# Fitting an antibody to a Cetobacterium glutaredoxin

This site mixes positive charges, negative charges and nonpolar patches across loops, helices and a strand. A binder must cover the nonpolar parts without stranding polar groups away from water. The target is a glutaredoxin family protein from Cetobacterium, possibly one domain of it, and the binder is an antibody Fv.

Target sequence: MKIILFTLPTCKYCIPAKELLNDRKDIKIINLESHEELAIKYGIRSVPTLIEERCNEFKSYVGLDQIQEFIKKNTYSKPCCKDN

Starting design: VH: EVQLQESGPSLVKPSQTLSLTCSVTGDSVTSAEWSWIRKFPGNKLEYMGYINIFGSTGYHPSLKSRISITRDTSKNQYYLQLNSVTTEDTATYYCARIPGDYWGQGTSVTVSS VL: DIVLTQSPATLSVTPGDSVSLSCRASQSVGNGLHWYQQKSHESPRLLIKYASTLASGIPSRFSGSGSGTDFTLSINSVETEDFGMYFCQQGYGPIVTFGGGTKLEIK

Predicted complex (target, then binder):
Amino acid sequence: MKIILFTLPTCKYCIPAKELLNDRKDIKIINLESHEELAIKYGIRSVPTLIEERCNEFKSYVGLDQIQEFIKKNTYSKPCCKDN
Amino acid sequence: EVQLQESGPSLVKPSQTLSLTCSVTGDSVTSAEWSWIRKFPGNKLEYMGYINIFGSTGYHPSLKSRISITRDTSKNQYYLQLNSVTTEDTATYYCARIPGDYWGQGTSVTVSS
Amino acid sequence: DIVLTQSPATLSVTPGDSVSLSCRASQSVGNGLHWYQQKSHESPRLLIKYASTLASGIPSRFSGSGSGTDFTLSINSVETEDFGMYFCQQGYGPIVTFGGGTKLEIK
């Protein structure tokens, strides 16, 4: 499972989003500038957006409110694993 | 708080171009995908198109030949241009961020001789 | 185009009744289905996002369920302020579409 925060330089709410997640070493932060292909792949329509990806399926947390909901779940990234 | 406000004419003659402005406050027009949506008499909603965070656009196929959506980052606005209007384009026009928490109040546009 | 078909077109109820509104997609939209309320002379208001997530500030008597092609909006104990139009909207496909709407009216 991968956890990615998508951002842009002009994004007002990306700063507090990064601050909310600054103690999370398992979260990759990606600047979407010049990366339209990633926005298409993950369906990113606004920033900040956090993507929780597991086994080629993903869940989106759009904006600060949903990113706070993600934090409340206390979910951490881990290798993708399909068993049983 | 993000707010959107439509502005433009309320009456347009057939065959003319409808031009609307959406003024965005509370966030940058480059930080989200912005949409134009219209509601016809009879309460049917039509998604017209979008301009995304990169400035790329996508349009409803039925409108593709006559619609244009643009933005001006220095004014924090985005625009609708609909060419060659007919009375069937009479509707309330909304700017919005969807799947979205934010819609403008809507502007009523009548296409009539 | 992904067609969203809402049923019924009109639903007449008394305050206090519990109701369910249906939205069926012509092809799978995963959980990418959202519900809006629109009252007379107002802009649409988001109720449910991603099939089942309650939007901020929306009363808990509203709930959503479903995935793929069949979706339901439920209102437990309808209140007088709930009367109006309800639309489903999908953002899964390349272009957004709306359902035709369900009118919730007082009996």

All structures and binding effects here are computed, and none is an experimental finding. Numbering runs sequentially along each chain, without an antibody numbering scheme. Each variant is built from and compared with the reference, the best design so far.

## Variant 1

Could light-chain Tyr50Leu give the binder a tighter hold on the target?

No, the predicted hold is looser. Tyr50, in CDR-L2, only grazes target Val62, and leucine keeps no lasting contact. So faint a contact hardly explains the loss.

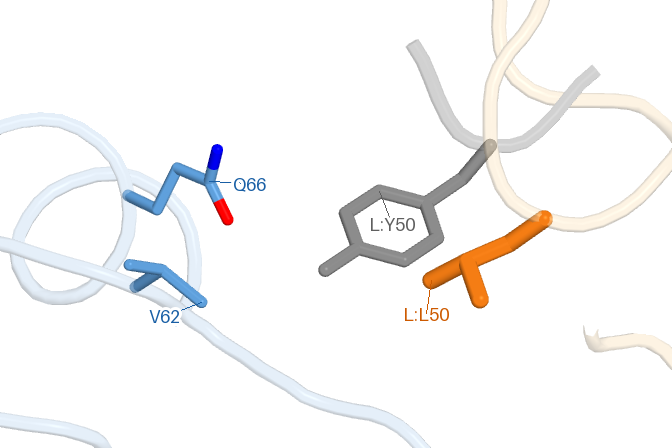
Light-chain Tyr50Leu near target Val62 and Gln66, with the old side chain gray, the new one orange and target residues blue. The close-ups each come from a single predicted structure, whose polar contacts are dashed; the text goes by what most predictions agree on, which may be fewer bonds.

## Variant 2

Does heavy-chain Ser31Glu/Glu33Tyr/Ser56Asp bring about stronger binding?

No, predicted binding weakens greatly, and the model cannot place the binder reliably. In the reference, CDR-H1 residues Ser31 and Glu33 form backbone hydrogen bonds with target Val47 and Arg45, respectively. Glu33 also makes a salt bridge to that arginine, which tyrosine cannot replace. Asp56, in CDR-H2, may additionally repel target Glu36.

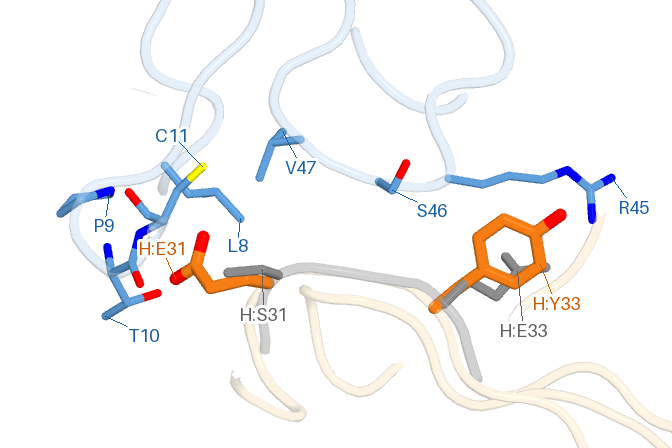
Heavy-chain Ser31Glu/Glu33Tyr laid onto the earlier pose, near target Cys11, Arg45 and Val47.

## Variant 3

Does heavy-chain Thr30Phe/Ser31Lys/Ile98Phe compromise binding?

Yes, predicted binding suffers, and the pose becomes uncertain. Phenylalanine lacks the hydroxyl of Thr30, a residue that hydrogen-bonds to target Thr10. Lys31 would bring charge toward target Val47, while Phe98 adds bulk where CDR-H3 only brushes target Arg45. Any of these could contribute.

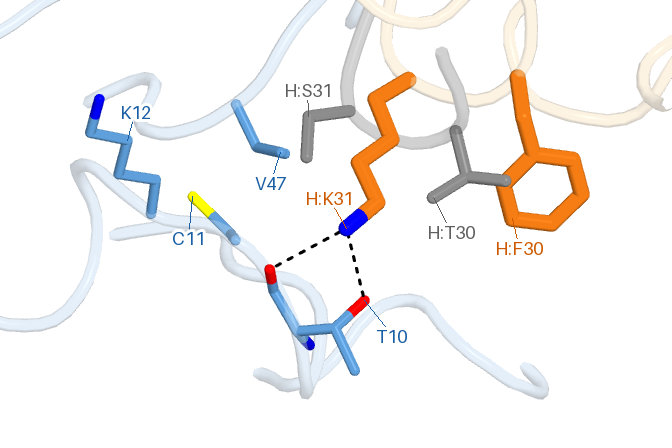
Heavy-chain Ser31Lys/Thr30Phe near target Thr10, Cys11, Lys12 and Val47.

## Variant 4

Does heavy-chain Glu33Asp/Ile53Leu/Pro99Gln confer improved recognition of the target?

Yes, predicted recognition improves, and this becomes the reference. In CDR-H2, Ile53 rests against target Leu8, whereas Leu53 also reaches target Arg45, Ser46 and Val47. Pro99 scarcely meets the target, but Gln99 lies against its Arg45 and Val62 and hydrogen-bonds to its Ser46. Heavy-chain Asn52 gains a hydrogen bond to target Glu36.

The shorter Asp33 loses the salt bridge to target Arg45 while keeping the backbone bond and packing. Broader contact plausibly outweighs that loss, though no single mutation can take the credit.

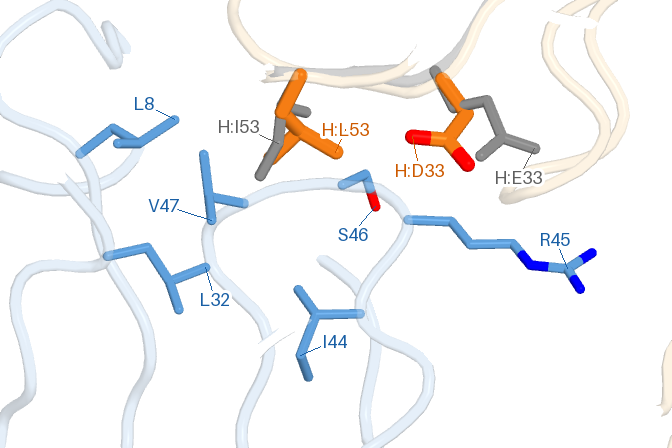
Heavy-chain Ile53Leu/Glu33Asp near target Leu8, Arg45, Ser46 and Val47.

## Variant 5

If heavy-chain Ser31Asp/Asp33Leu/Asn52Ser were built, would it beat the reference at binding?

Probably not; it is predicted to fall far short, with no dependable pose. Leu33 removes the negative charge beside target Arg45, Asp31 puts one beside nonpolar target Val47, and Ser52 may be too short to preserve the bond to target Glu36.

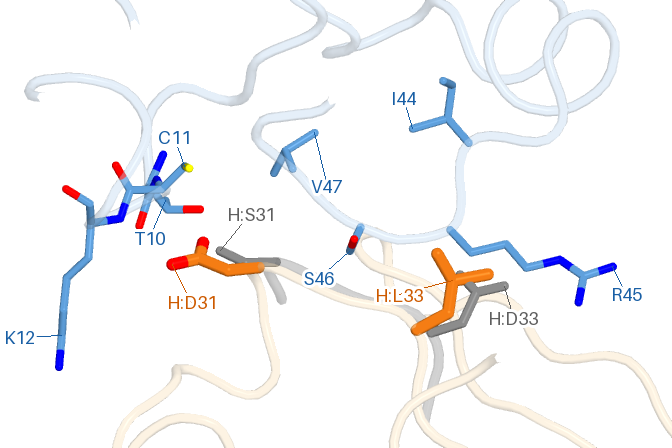
Heavy-chain Ser31Asp/Asp33Leu laid onto the earlier pose, near target Cys11, Arg45 and Val47.

## Variant 6

After heavy-chain Phe54Tyr/Ser56Thr and light-chain Lys49Arg, how well does this binder bind?

Less well than before, the model predicts. Phe54, in CDR-H2, lies against target Leu32, Glu36 and Ala39. Tyrosine keeps the Glu36 contact but trades the other packing for a hydrogen bond to the Leu32 backbone, and heavy-chain Leu53 leaves target Leu8. Thr56 preserves serine's bond to target Glu36.

Framework Arg49 turns a faint touch on target Gln66 into packing and adds a salt bridge to target Glu69. The new polar contacts apparently fail to repay the lost nonpolar ones.

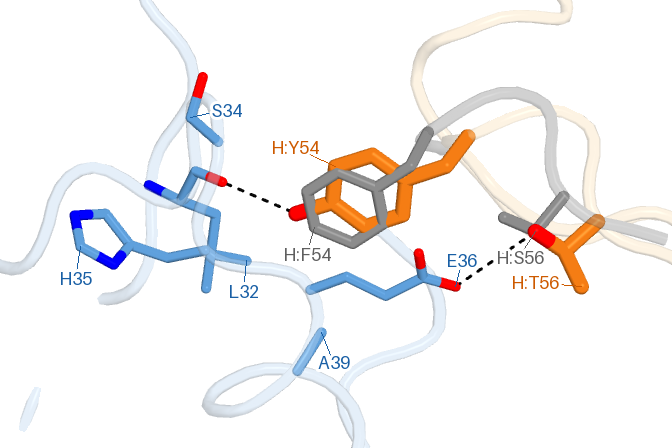
Heavy-chain Phe54Tyr/Ser56Thr near target Leu32, Glu36 and Ala39.

## Variant 7

Could heavy-chain Ser31Lys/Asp33Glu/Leu53Val tighten the hold on the target?

No, the modelled hold loosens and the pose shifts. Glu33 regains the salt bridge to target Arg45, but both backbone bonds, to target Arg45 and Val47, disappear. The smaller Val53 only skims target Leu8, and CDR-H1 also loses contacts with target Thr10, Tyr13 and Ser46. New light-chain contacts from Ser28 to target Glu57, and from Asn31 to target Lys59 and Ser60, seem poor compensation.

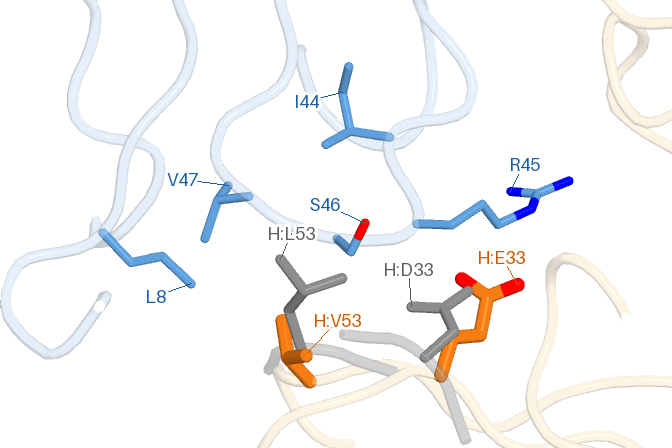
Heavy-chain Leu53Val/Asp33Glu near target Leu8, Arg45, Ser46 and Val47.

## Variant 8

Does heavy-chain Leu53Ala/Ser56Ile with light-chain Lys49Arg bring about stronger binding?

No, computed binding weakens sharply and no reliable pose emerges. Alanine is probably too small to span target Leu8 and Arg45 through Val47, and isoleucine has no hydroxyl to offer target Glu36. The part played by Arg49, near target Gln66, is unresolved.

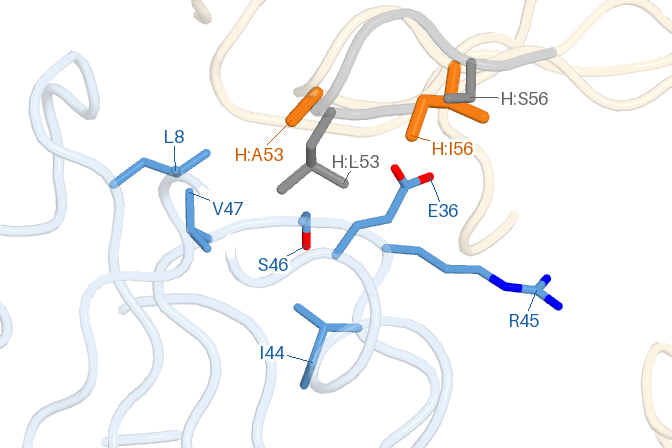
Heavy-chain Leu53Ala/Ser56Ile laid onto the earlier pose, near target Leu8, Glu36 and Arg45.

## Variant 9

Does heavy-chain Asp33Arg/Leu53Ile with light-chain Tyr50Phe compromise binding?

Yes, severely in the prediction, which leaves the binder's position unsettled. Repulsion between Arg33 and target Arg45 is a likely cause. Ile53 is compatible with the starting pose, albeit with less reach than leucine, and Tyr50 only brushes target Ser60.

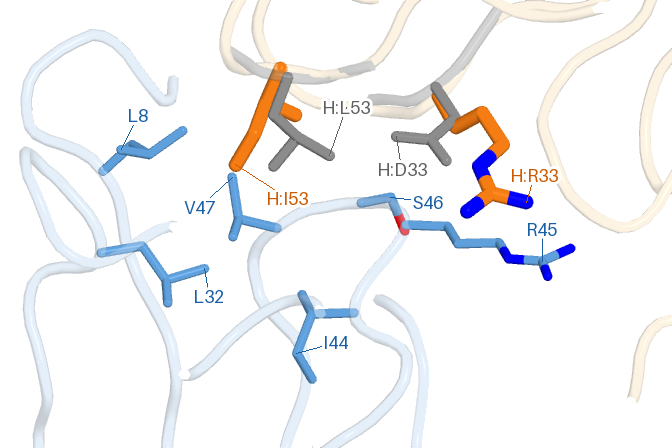
Heavy-chain Leu53Ile/Asp33Arg laid onto the earlier pose, near target Leu8, Arg45 and Val47.

## Variant 10

Does heavy-chain Ser31Val confer improved recognition of the target?

Yes, modelled recognition improves, making this the reference. Valine keeps serine's backbone bond to target Val47 and adds packing against target Cys11 and Val47. Heavy-chain Gln99 also gains a bond to the target Ser46 backbone. This lone mutation suggests that a compact nonpolar side chain suits the spot, covering nonpolar surface without disturbing the backbone pairing.

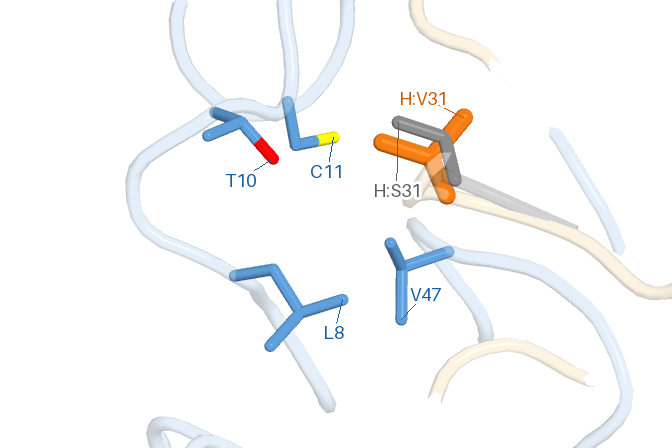
Heavy-chain Ser31Val near target Leu8, Thr10, Cys11 and Val47.

## Variant 11

If heavy-chain Asp33Thr/Leu53Tyr with light-chain Gly93Leu were built, would it outbind the reference?

Probably not; predicted binding is far weaker and the pose is unreliable. Thr33 removes the charge beside target Arg45. Tyr53 may be too large where leucine meets target Arg45 and Ser46, and Leu93 may crowd the same arginine from CDR-L3, where glycine hardly reaches it.

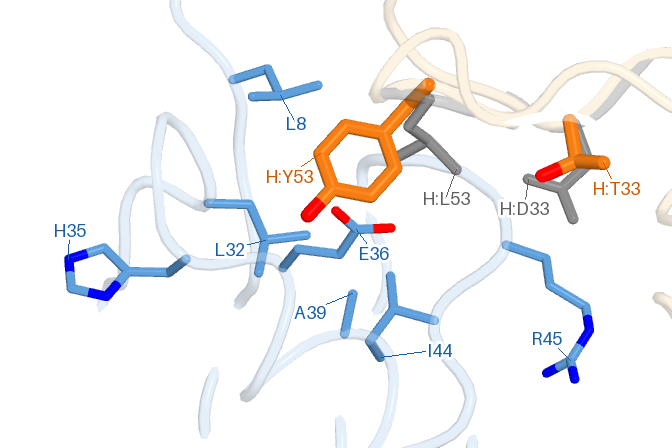
Heavy-chain Leu53Tyr/Asp33Thr laid onto the earlier pose, near target Leu8, Leu32 and Arg45.

## Variant 12

After heavy-chain Thr30Arg/Val31Ser and light-chain Gly91Asp, how well does this binder bind?

Far less well, according to the model. Arg30 exchanges the hydrogen bond to target Thr10 for a salt bridge to the target's Glu33. Ser31 keeps its backbone bond but gives up valine's packing, and neither residue at light-chain 91 makes a lasting contact.

Heavy-chain Ile98 now meets target Arg45, but heavy-chain Gln99 loses that arginine and its bond to the target Ser46 backbone, and heavy-chain Asp27 leaves target Tyr13. A new salt bridge seems unable to offset these scattered losses.

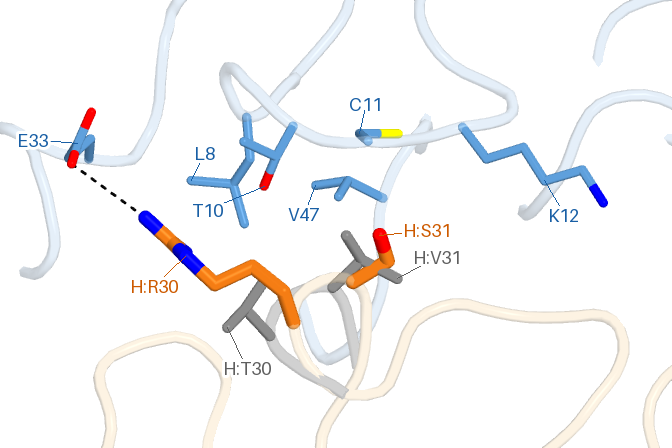
Heavy-chain Val31Ser/Thr30Arg near target Thr10, Cys11, Glu33 and Val47.

## Variant 13

Could heavy-chain Phe54Asn give the binder a tighter hold?

No, the predicted hold is much looser, with no trustworthy pose. The reference's ring covers target Leu32, His35, Glu36 and Ala39, a patch that small, polar asparagine presumably cannot fill. As the only mutation, it marks Phe54 as a likely anchor.

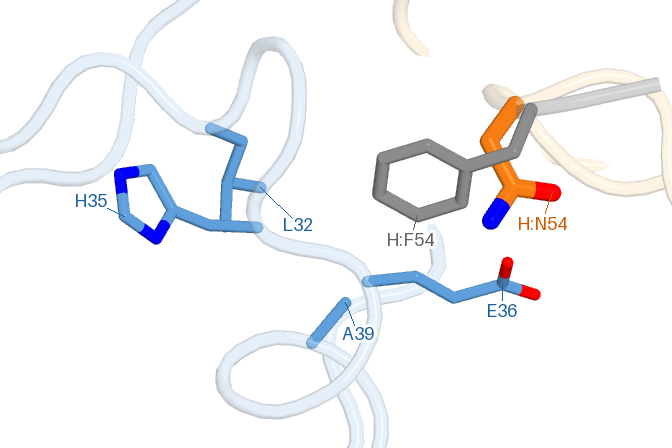
Heavy-chain Phe54Asn laid onto the earlier pose, near target Leu32, His35, Glu36 and Ala39.

## Variant 14

Does light-chain Gly91Asp alone bring about stronger binding?

No; predicted binding roughly matches the reference, which stays. This CDR-L3 position goes from no lasting contact to a backbone hydrogen bond with target Arg45, without forming a salt bridge. The even result points to the heavy-chain mutations as the trouble in variant 12.

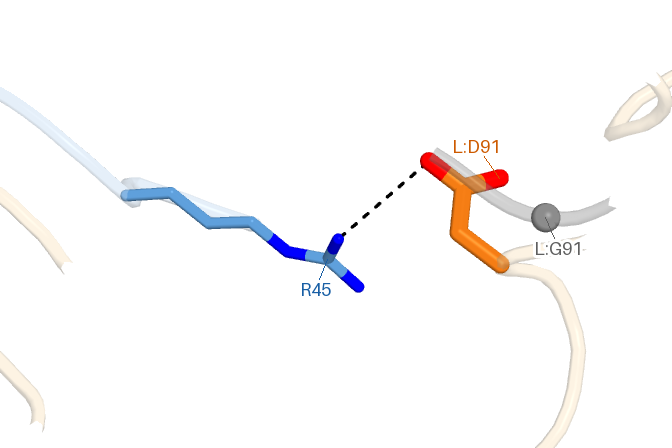
Light-chain Gly91Asp near target Arg45.

## Variant 15

Does heavy-chain Gly26Glu/Trp34Gln with light-chain Gly91Asp compromise binding?

No, it is a predicted improvement and becomes the reference. Gly26, in CDR-H1, only grazes target Lys12 and Tyr13, whereas glutamate forms a salt bridge with the lysine. Neither Trp34 nor Gln34 holds a contact, Asp91 just brushes target Arg45, and heavy-chain Gln99 loses its bond to the target Ser46 backbone. The salt bridge is the most plausible source of the gain, but an indirect effect of Gln34 cannot be excluded.

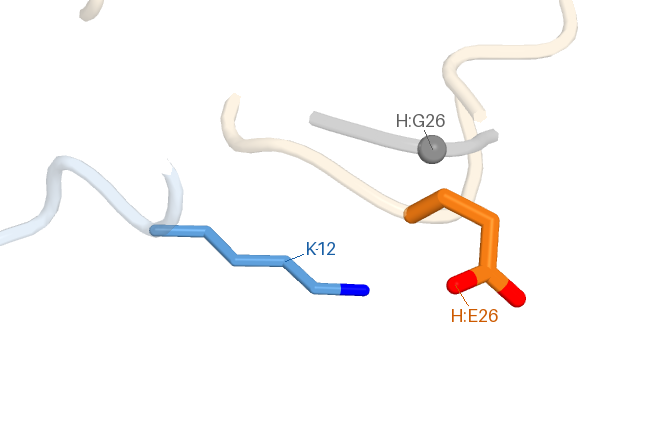
Heavy-chain Gly26Glu near target Lys12.

## Variant 16

Does light-chain Pro94Gln confer improved recognition of the target?

No; predicted recognition is about the same, and the reference stands. Both residues merely graze target Arg45 from CDR-L3. Heavy-chain Asp33 gains a salt bridge to that arginine and heavy-chain Leu53 meets target Val47, so the contacts alone do not explain the even result.

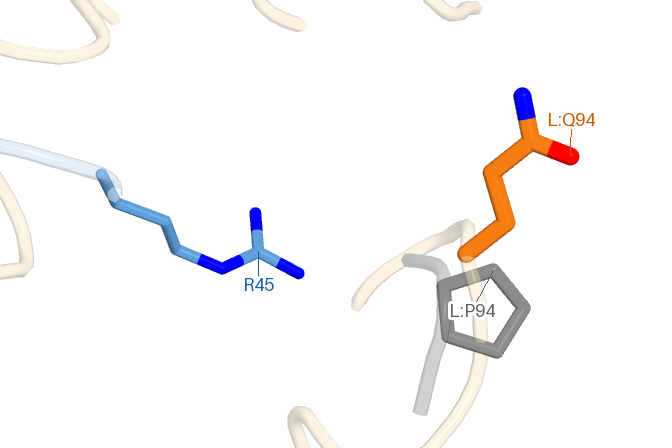
Light-chain Pro94Gln near target Arg45.

## What this target wants

The best design is variant 15, carrying heavy-chain Gly26Glu/Ser31Val/Glu33Asp/Trp34Gln/Ile53Leu/Pro99Gln and light-chain Gly91Asp. It is predicted to bind far better than the starting design, with moderate confidence in the interface.

Final design: VH: EVQLQESGPSLVKPSQTLSLTCSVTEDSVTVADQSWIRKFPGNKLEYMGYINLFGSTGYHPSLKSRISITRDTSKNQYYLQLNSVTTEDTATYYCARIQGDYWGQGTSVTVSS VL: DIVLTQSPATLSVTPGDSVSLSCRASQSVGNGLHWYQQKSHESPRLLIKYASTLASGIPSRFSGSGSGTDFTLSINSVETEDFGMYFCQQDYGPIVTFGGGTKLEIK

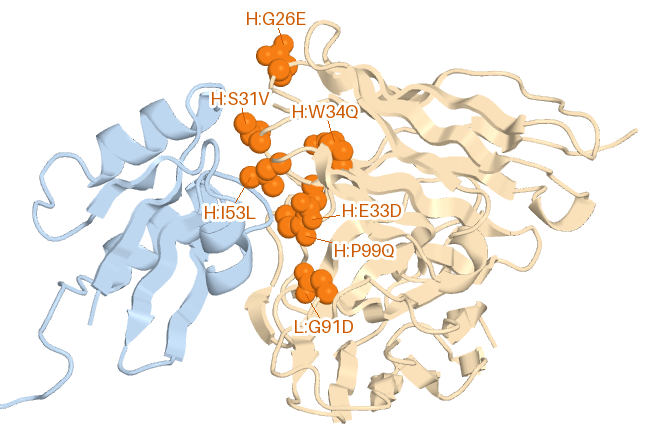
The final complex, with the target pale blue, the binder pale orange and side chains that differ from the start as orange spheres.

The predictions favor an interface carried by the heavy chain. In CDR-H1, they favor backbone pairing with target Val47 and Arg45, supported by a compact nonpolar side chain at 31 and an acidic one at 33. Thr30 bonds to target Thr10, Asp27 rests on target Tyr13, and Glu26 pairs with target Lys12.

In CDR-H2, they favor leucine at 53 against target Leu8, Arg45 and Ser46, phenylalanine at 54 over the patch around target Leu32, and the small hydrogen-bond donors Asn52 and Ser56 facing target Glu36. Gln99 extends CDR-H3 to target Val62. Support is clearest for Val31 and Phe54, since single mutations test those positions.

The predictions disfavor a small polar residue at heavy-chain 54 and leucine at light-chain 50. Less certainly, because the mutations come in groups, they disfavor heavy-chain designs with bulk at 30, charge at 31, a nonacidic residue at 33, or a much smaller or larger residue at 53. Above all, they argue against buying a salt bridge at the cost of close packing or backbone hydrogen bonds.